Target, a twin-arginine translocation signal/Cys-rich four helix bundle protein from Mariprofundus: MDRDQTEHLDIERRTMLKGAGALGLGALASSAALAGIGEAFAADDHSMHHGHATGAKNAKMIEALHNCMRTGDDCIHHCLIEFKAGDTAMADCARIVLETGAFCAAHAKLVTMDSAYMKELCELSIKMCGACEKECRKHEKKHSTCKACADACADCIKECKSYLKA

Starting minibinder: KKKKKRKKEIKKAYKTIYKSYKRLAQLIKLLKKIIKRVKKKGGGKTLYRALKKALKAVKARLKRAEEFLRILERAL

Computed backbone of the complex, before any changes:
């Protein structure tokens, strides 16, 4: 490995550190929303009243979030195969699918609480799933896993928007 | 040169995936802080377990990001 490559990687690491606070990091690290959600849920634990109605009400959203995770896993597996073959064309798609699936996982687990922060969670999910759908659609004609992931992201957006309208 | 263009594309992909790796690592740190706060305040076991499961899922995606980075490092 020549020193040009090593020097380039070090510069990229520095650039990412200095770029912390960009919209993407801000969206994932919306710490005020997540921290507030944690405190609200800690106080709400004594509310053992019938979350069944809340769970049933949000069942379609939970299913859409889980489907986004599952199809995202399939898409990631496909992207890994492409990368191993030396084709990095799907790098932007892989990035957003990785991040979106992680957020969908967190959102799905928190939905059962019907917290004061559900609005913020849905707004973040719409933004992330929107970006994920856009990237996956670029590859949907060539790769069925990308189409499935894009469709799952669209379903997640629909359910989150439906919640926000209610 | 074709070899130089491919190395440039691989370095760009590395930067792209590394961005995801860093964001996932920050999300893990945040979830750990929230879990600690919930445990300290005597928060409900249901919330604690839900947050632990969310943390596990995010860690799984971090492992995937690491796999991408290893593949790209070998290609450089």

The site is largely helical and mixes hydrophobic side chains, such as the target's Ile76, Phe83 and Leu98, with charged ones, such as Asp73, Arg95 and Glu99. The 76-residue binder meets it with two helices. All structures and binding effects described here are computed, not measured.

## Design 1: S20A/L27M

S20A/L27M scores above the starting sequence and becomes the running best. The binder shifts, and its Ala20 keeps serine's contacts with the target's Arg95 and Glu99 while adding Leu98. Met27, like the leucine before it, only grazes the target. A methyl group plausibly suits Leu98 better than a hydroxyl, though neither substitution is tested alone.

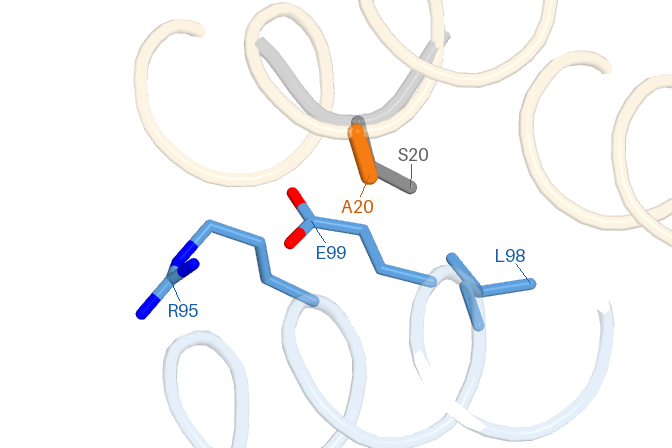
S20A beside target Arg95, Leu98 and Glu99, with the old binder overlaid on the new pose (old side chain gray, new orange, target blue). The close-ups each come from a single predicted structure, whose polar contacts are dashed; the text goes by what most predictions agree on, which may be fewer bonds.

## Design 2: A20W/L51M

With A20W/L51M, predicted affinity decreases sharply. No reliable binding arrangement emerges, so the new contacts are unknown. The binder's Ala20 lies against target Arg95, Leu98 and Glu99, where an indole may not fit, whereas Leu51 merely brushes target Leu110.

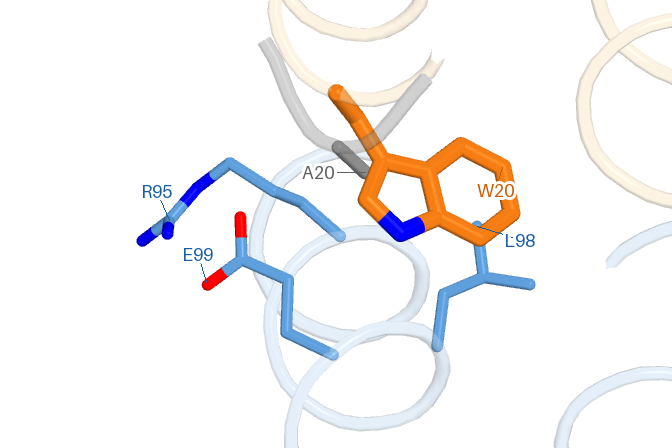
A20W laid onto the earlier pose, near target Arg95, Leu98 and Glu99.

## Design 3: V38M/I71A

V38M/I71A is predicted to destabilize the complex greatly. The binder's Ile71 rests on target Phe83 and Lys84, but alanine loses the ring and scarcely reaches the lysine. Position 38 makes no lasting contact with either side chain, so lost hydrophobic packing at 71 is the likelier cause.

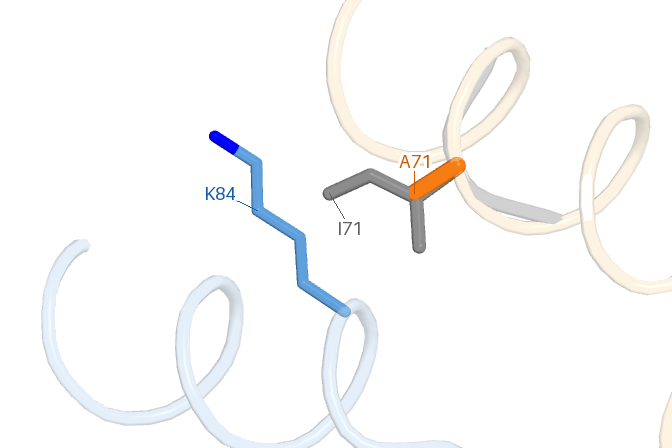
I71A and target Lys84, with the old binder overlaid on the new pose.

## Design 4: I34L/F68M

I34L/F68M scores about level with the running best, which stays in place. At binder position 68, methionine keeps target Ile76, Leu80, Phe83 and Ala94 but gives up Cys79 and Leu98. Position 34 loses its packing on target Leu25 and Ala29. A flexible nonpolar chain apparently can replace much of the phenyl ring.

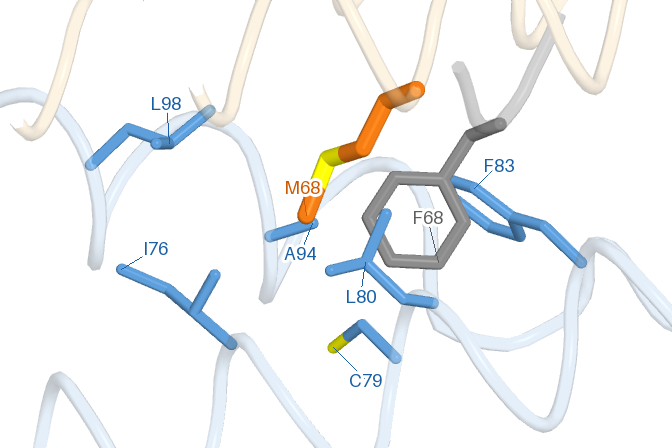
F68M among target Ile76, Cys79, Leu80, Phe83, Ala94 and Leu98.

## Design 5: R61K/F68Y

R61K/F68Y scores far below the running best. The binder's Lys61 retains the salt bridge to target Asp73 but loses arginine's hydrogen bonds to the backbone of Met69, Val97 and Leu98. Tyr68 keeps phenylalanine's packing and adds a hydrogen bond to the target's Ile76 backbone. Either the lost bonds or the cost of burying a hydroxyl could be responsible.

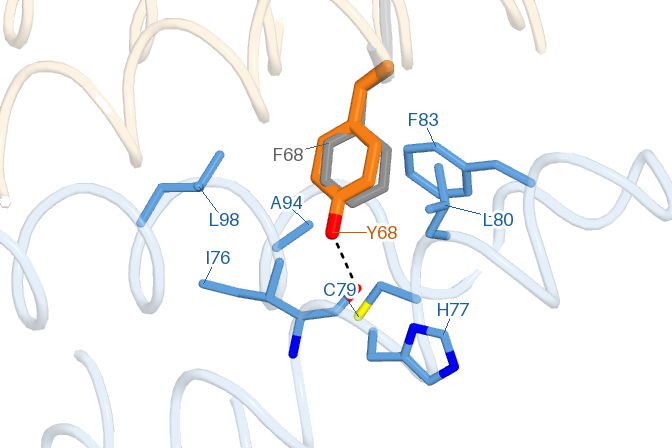
F68Y near target Ile76, Cys79, Leu80 and Phe83, with the old binder overlaid on the new pose.

## Design 6: L24D/A54L

Predicted affinity decreases steeply for L24D/A54L, and the complex cannot be modelled with confidence. The binder's Ala54 sits on target Ala106, where leucine may be too large. Aspartate at 24 would also bring a negative charge near the target's Leu98 and Glu99.

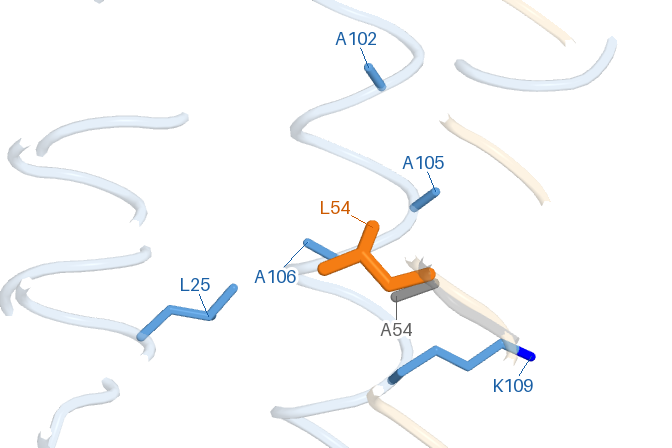
A54L laid onto the earlier pose, near target Ala105, Ala106 and Lys109.

## Design 7: A20Y/V58W

A20Y/V58W is predicted to destabilize the complex severely. The binder's placement is uncertain. Both substitutions put large rings where small side chains meet the target, Ala20 at Arg95, Leu98 and Glu99, and Val58 at Ala102. Crowding at either spot could keep the helices apart.

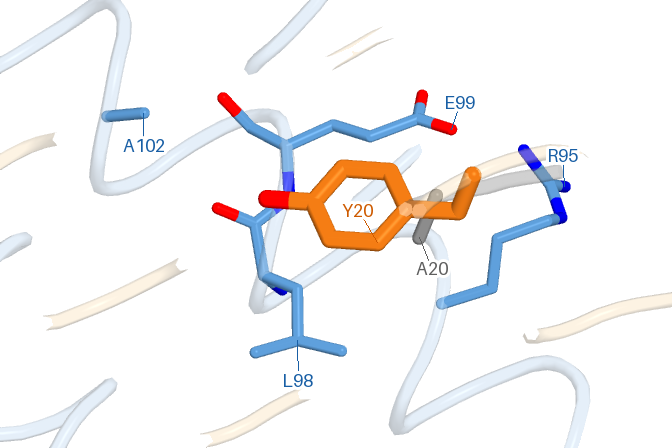
A20Y laid onto the earlier pose, near target Arg95, Leu98, Glu99 and Ala102.

## Design 8: A20L/A50Q

A20L/A50Q scores well below the running best. The binder's Leu20 touches the same residues as alanine, and Gln50 gains a hydrogen bond to target Lys109. However, the pose shifts: binder Thr16 leaves target Ala91 and Asp92, and Ile17 leaves Phe83. Extra bulk at 20 may lever the first helix away, consistent with the tryptophan and tyrosine designs.

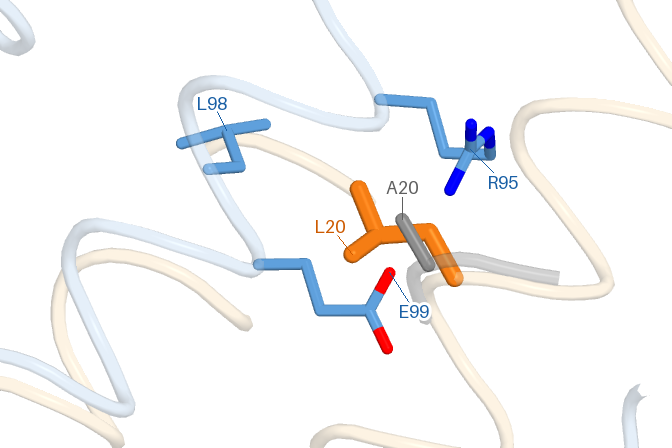
A20L beside target Arg95, Leu98 and Glu99, with the old binder overlaid on the new pose.

## Design 9: L31F/R61N

Predicted affinity increases with L31F/R61N, and both substitutions are carried forward in the new running best. In a shifted pose, binder position 31 trades target Leu25 for Ala106, whose small side chain may leave room for a ring. Asn61 gives up the Asp73 salt bridge but keeps a hydrogen bond to the target's Leu98 backbone and rests on Ala102. Arginine's wider network is thus dispensable here, although the gain cannot be assigned to either substitution.

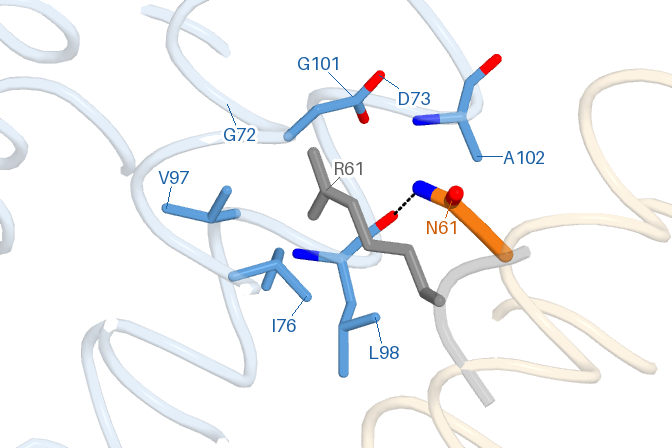
R61N near target Asp73, Ile76, Val97, Leu98 and Ala102.

## Design 10: L51M/A57P

L51M/A57P leaves predicted affinity essentially unchanged and is not kept. The binder shifts, with Met51 holding target Leu110 but losing Phe41. Pro57 rests on target Ala105 as alanine does, surprisingly for a residue that usually disrupts helices. The tolerance of Met51 points toward Trp20 as the problem in design 2.

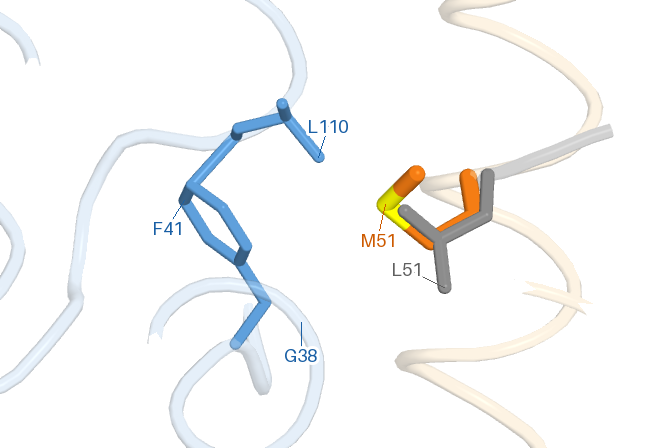
L51M near target Gly38, Phe41 and Leu110.

## Design 11: R23N/E67D

R23N/E67D scores on a par with the running best and is set aside. Binder position 23 exchanges a hydrogen bond to target Ser30 for one to Glu99, and the shorter Asp67 no longer reaches target Leu80. These positions seem to allow some choice of polar side chain.

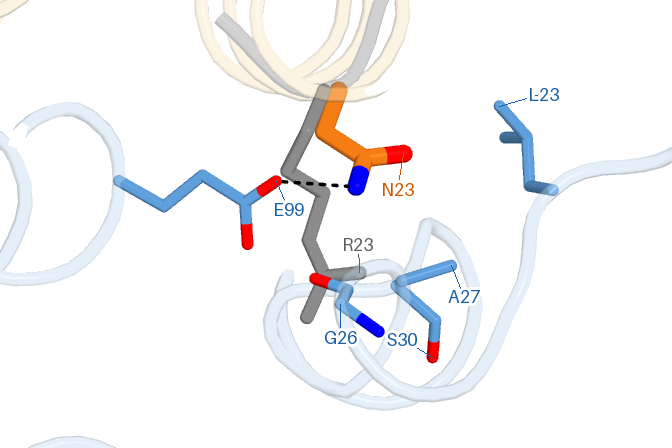
R23N near target Ala27, Ser30 and Glu99.

## Design 12: L47M/F68Q

L47M/F68Q is predicted to destabilize the complex. The binder's Met47 preserves contact with target Phe41 and Met113. Gln68 hydrogen-bonds to the target's Ile76 backbone, but its packing shrinks to Leu80 and Phe83. As with tyrosine, the new bond may not repay the burial of a polar group in this greasy patch.

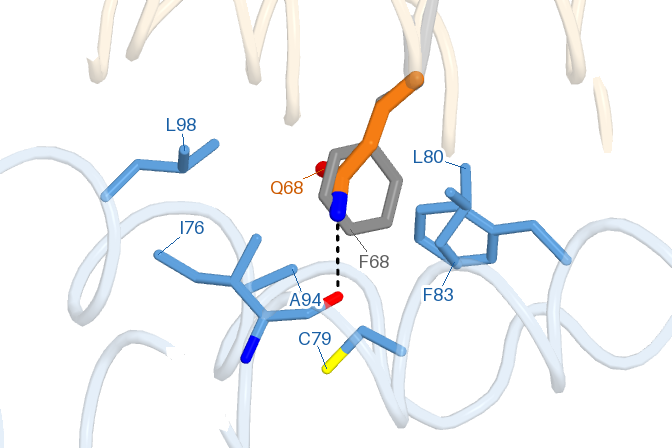
F68Q among target Ile76, Cys79, Leu80, Phe83, Ala94 and Leu98.

## Design 13: Y21E/A54L

Y21E/A54L scores far below the running best. Glutamate at binder position 21 loses tyrosine's contact with target Met16. Leu54 reaches target Phe41 and Ala105 as well as Ala106, but binder Phe31 loses Ala106 and Lys53 loses Lys109. The leucine appears to gain contacts at its neighbors' expense, though Glu21 may share the blame.

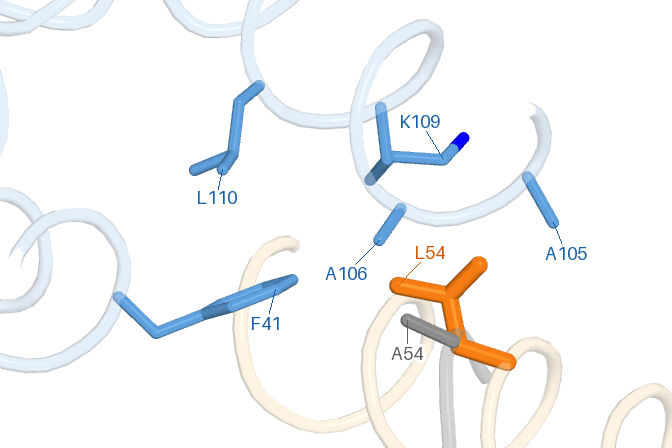
A54L near target Phe41, Ala105, Ala106, Lys109 and Leu110.

## Design 14: I17T/A54Q

For I17T/A54Q, predicted affinity decreases greatly. No dependable pose is found. Threonine adds polarity where binder Ile17 meets target Phe83, and glutamine adds length where Ala54 meets Ala106. Together with the leucine designs, this suggests little room at 54.

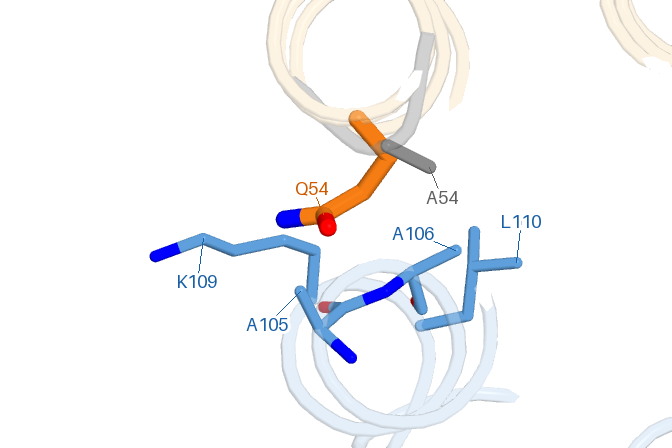
A54Q laid onto the earlier pose, near target Ala105, Ala106, Lys109 and Leu110.

## Design 15: E9Y/E73L

E9Y/E73L scores much the same as the running best and does not replace it. Binder position 9 still only skims target Thr88. Leu73 gains contact with target Arg13, while binder Leu51 loses Phe41. Both substituted positions seem peripheral.

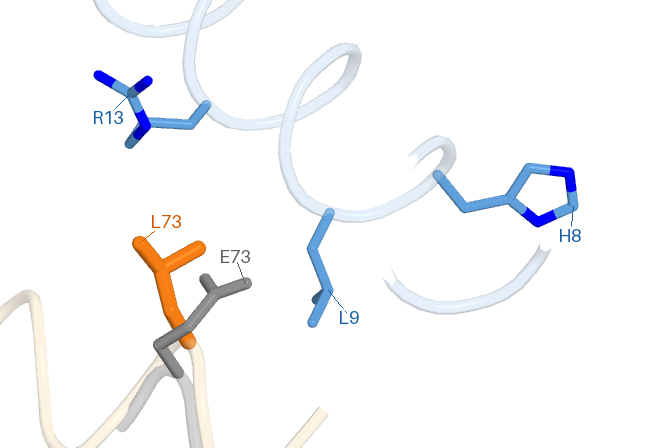
E73L near target His8, Leu9 and Arg13.

## Design 16: I17V/L51V

I17V/L51V is predicted neither to stabilize nor to destabilize the complex appreciably, so the running best stands. After a shift in pose, binder Val17 still meets target Phe83, while Val51 hardly reaches Phe41 and Leu110. Smaller nonpolar side chains appear sufficient at both positions.

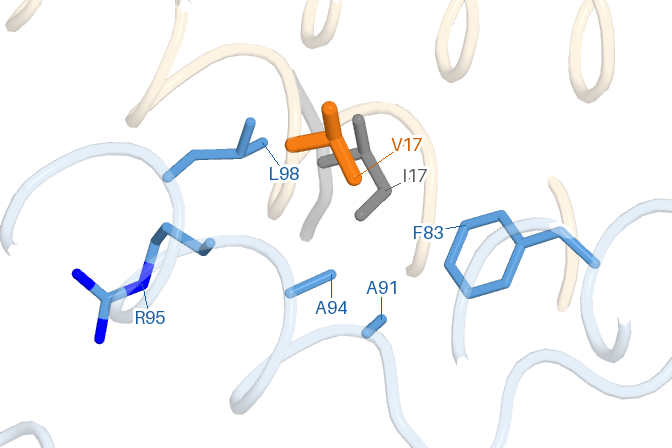
I17V near target Phe83, Ala91, Ala94, Arg95 and Leu98.

## Design 17: L24F/G44F

Predicted affinity decreases markedly with L24F/G44F. The binder's Phe24 adds target Glu99 to leucine's contact with Leu98, and Phe44, in the loop, touches target Leu9. The pose shifts, separating binder Ala20 from Arg95 and Leu98, and Phe31 from Ala106. The ring at 24 may act as a wedge, or the loop may need glycine's flexibility.

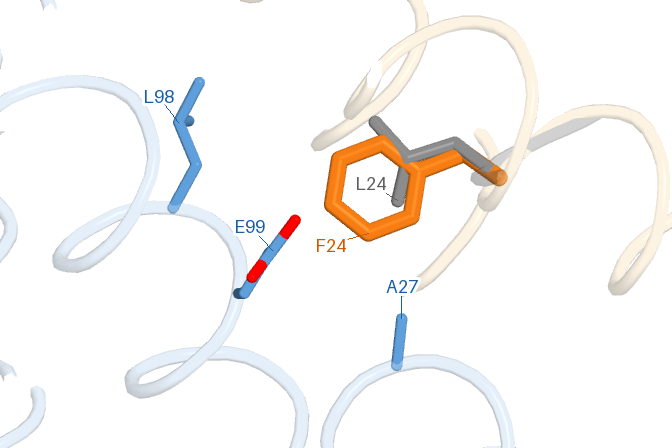
L24F near target Ala27, Leu98 and Glu99, with the old binder overlaid on the new pose.

## What the target asks of a binder

The best overall is design 9, which carries S20A/L27M/L31F/R61N, scores above the start and has a confidently predicted interface.

Final sequence: KKKKKRKKEIKKAYKTIYKAYKRLAQMIKLFKKIIKRVKKKGGGKTLYRALKKALKAVKANLKRAEEFLRILERAL

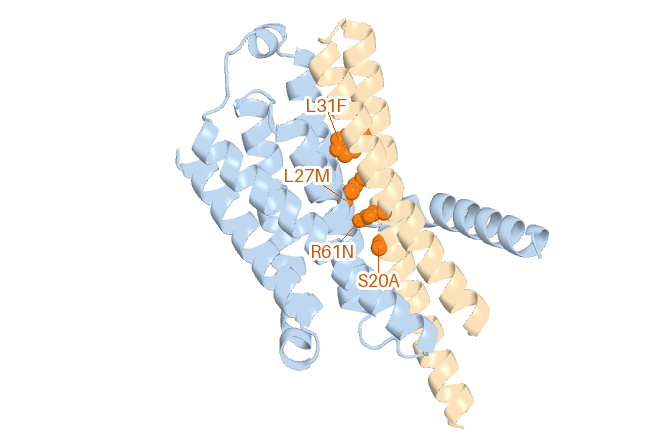
The final complex, with the target pale blue, the binder pale orange and the substituted side chains as orange spheres.

The predictions favor a hydrophobic anchor at binder position 68, phenylalanine or methionine, in the patch around target Ile76, Leu80 and Phe83. Binder Ile71, Leu72 and an isoleucine or valine at 17 also pack against Phe83. Where helices approach closely, small residues are favored: binder Ala20 against Arg95, Leu98 and Glu99, Ala54 against Ala106, and probably Val58 against Ala102.

The best design also places Phe31 on target Ala106 and Asn61 at the Leu98 backbone, while its Arg64 pairs with Asp73. Binder positions 9, 23, 51, 67 and 73 look more permissive.

Because substitutions come in pairs, the cautions are inferences. The predictions argue against bulk at 20 or 54, polar groups at 68, trimming Ile71, and replacing Leu24 with a charge or a ring. An added hydrogen bond or contact seems to offer little when it buries polarity or displaces the packing around it.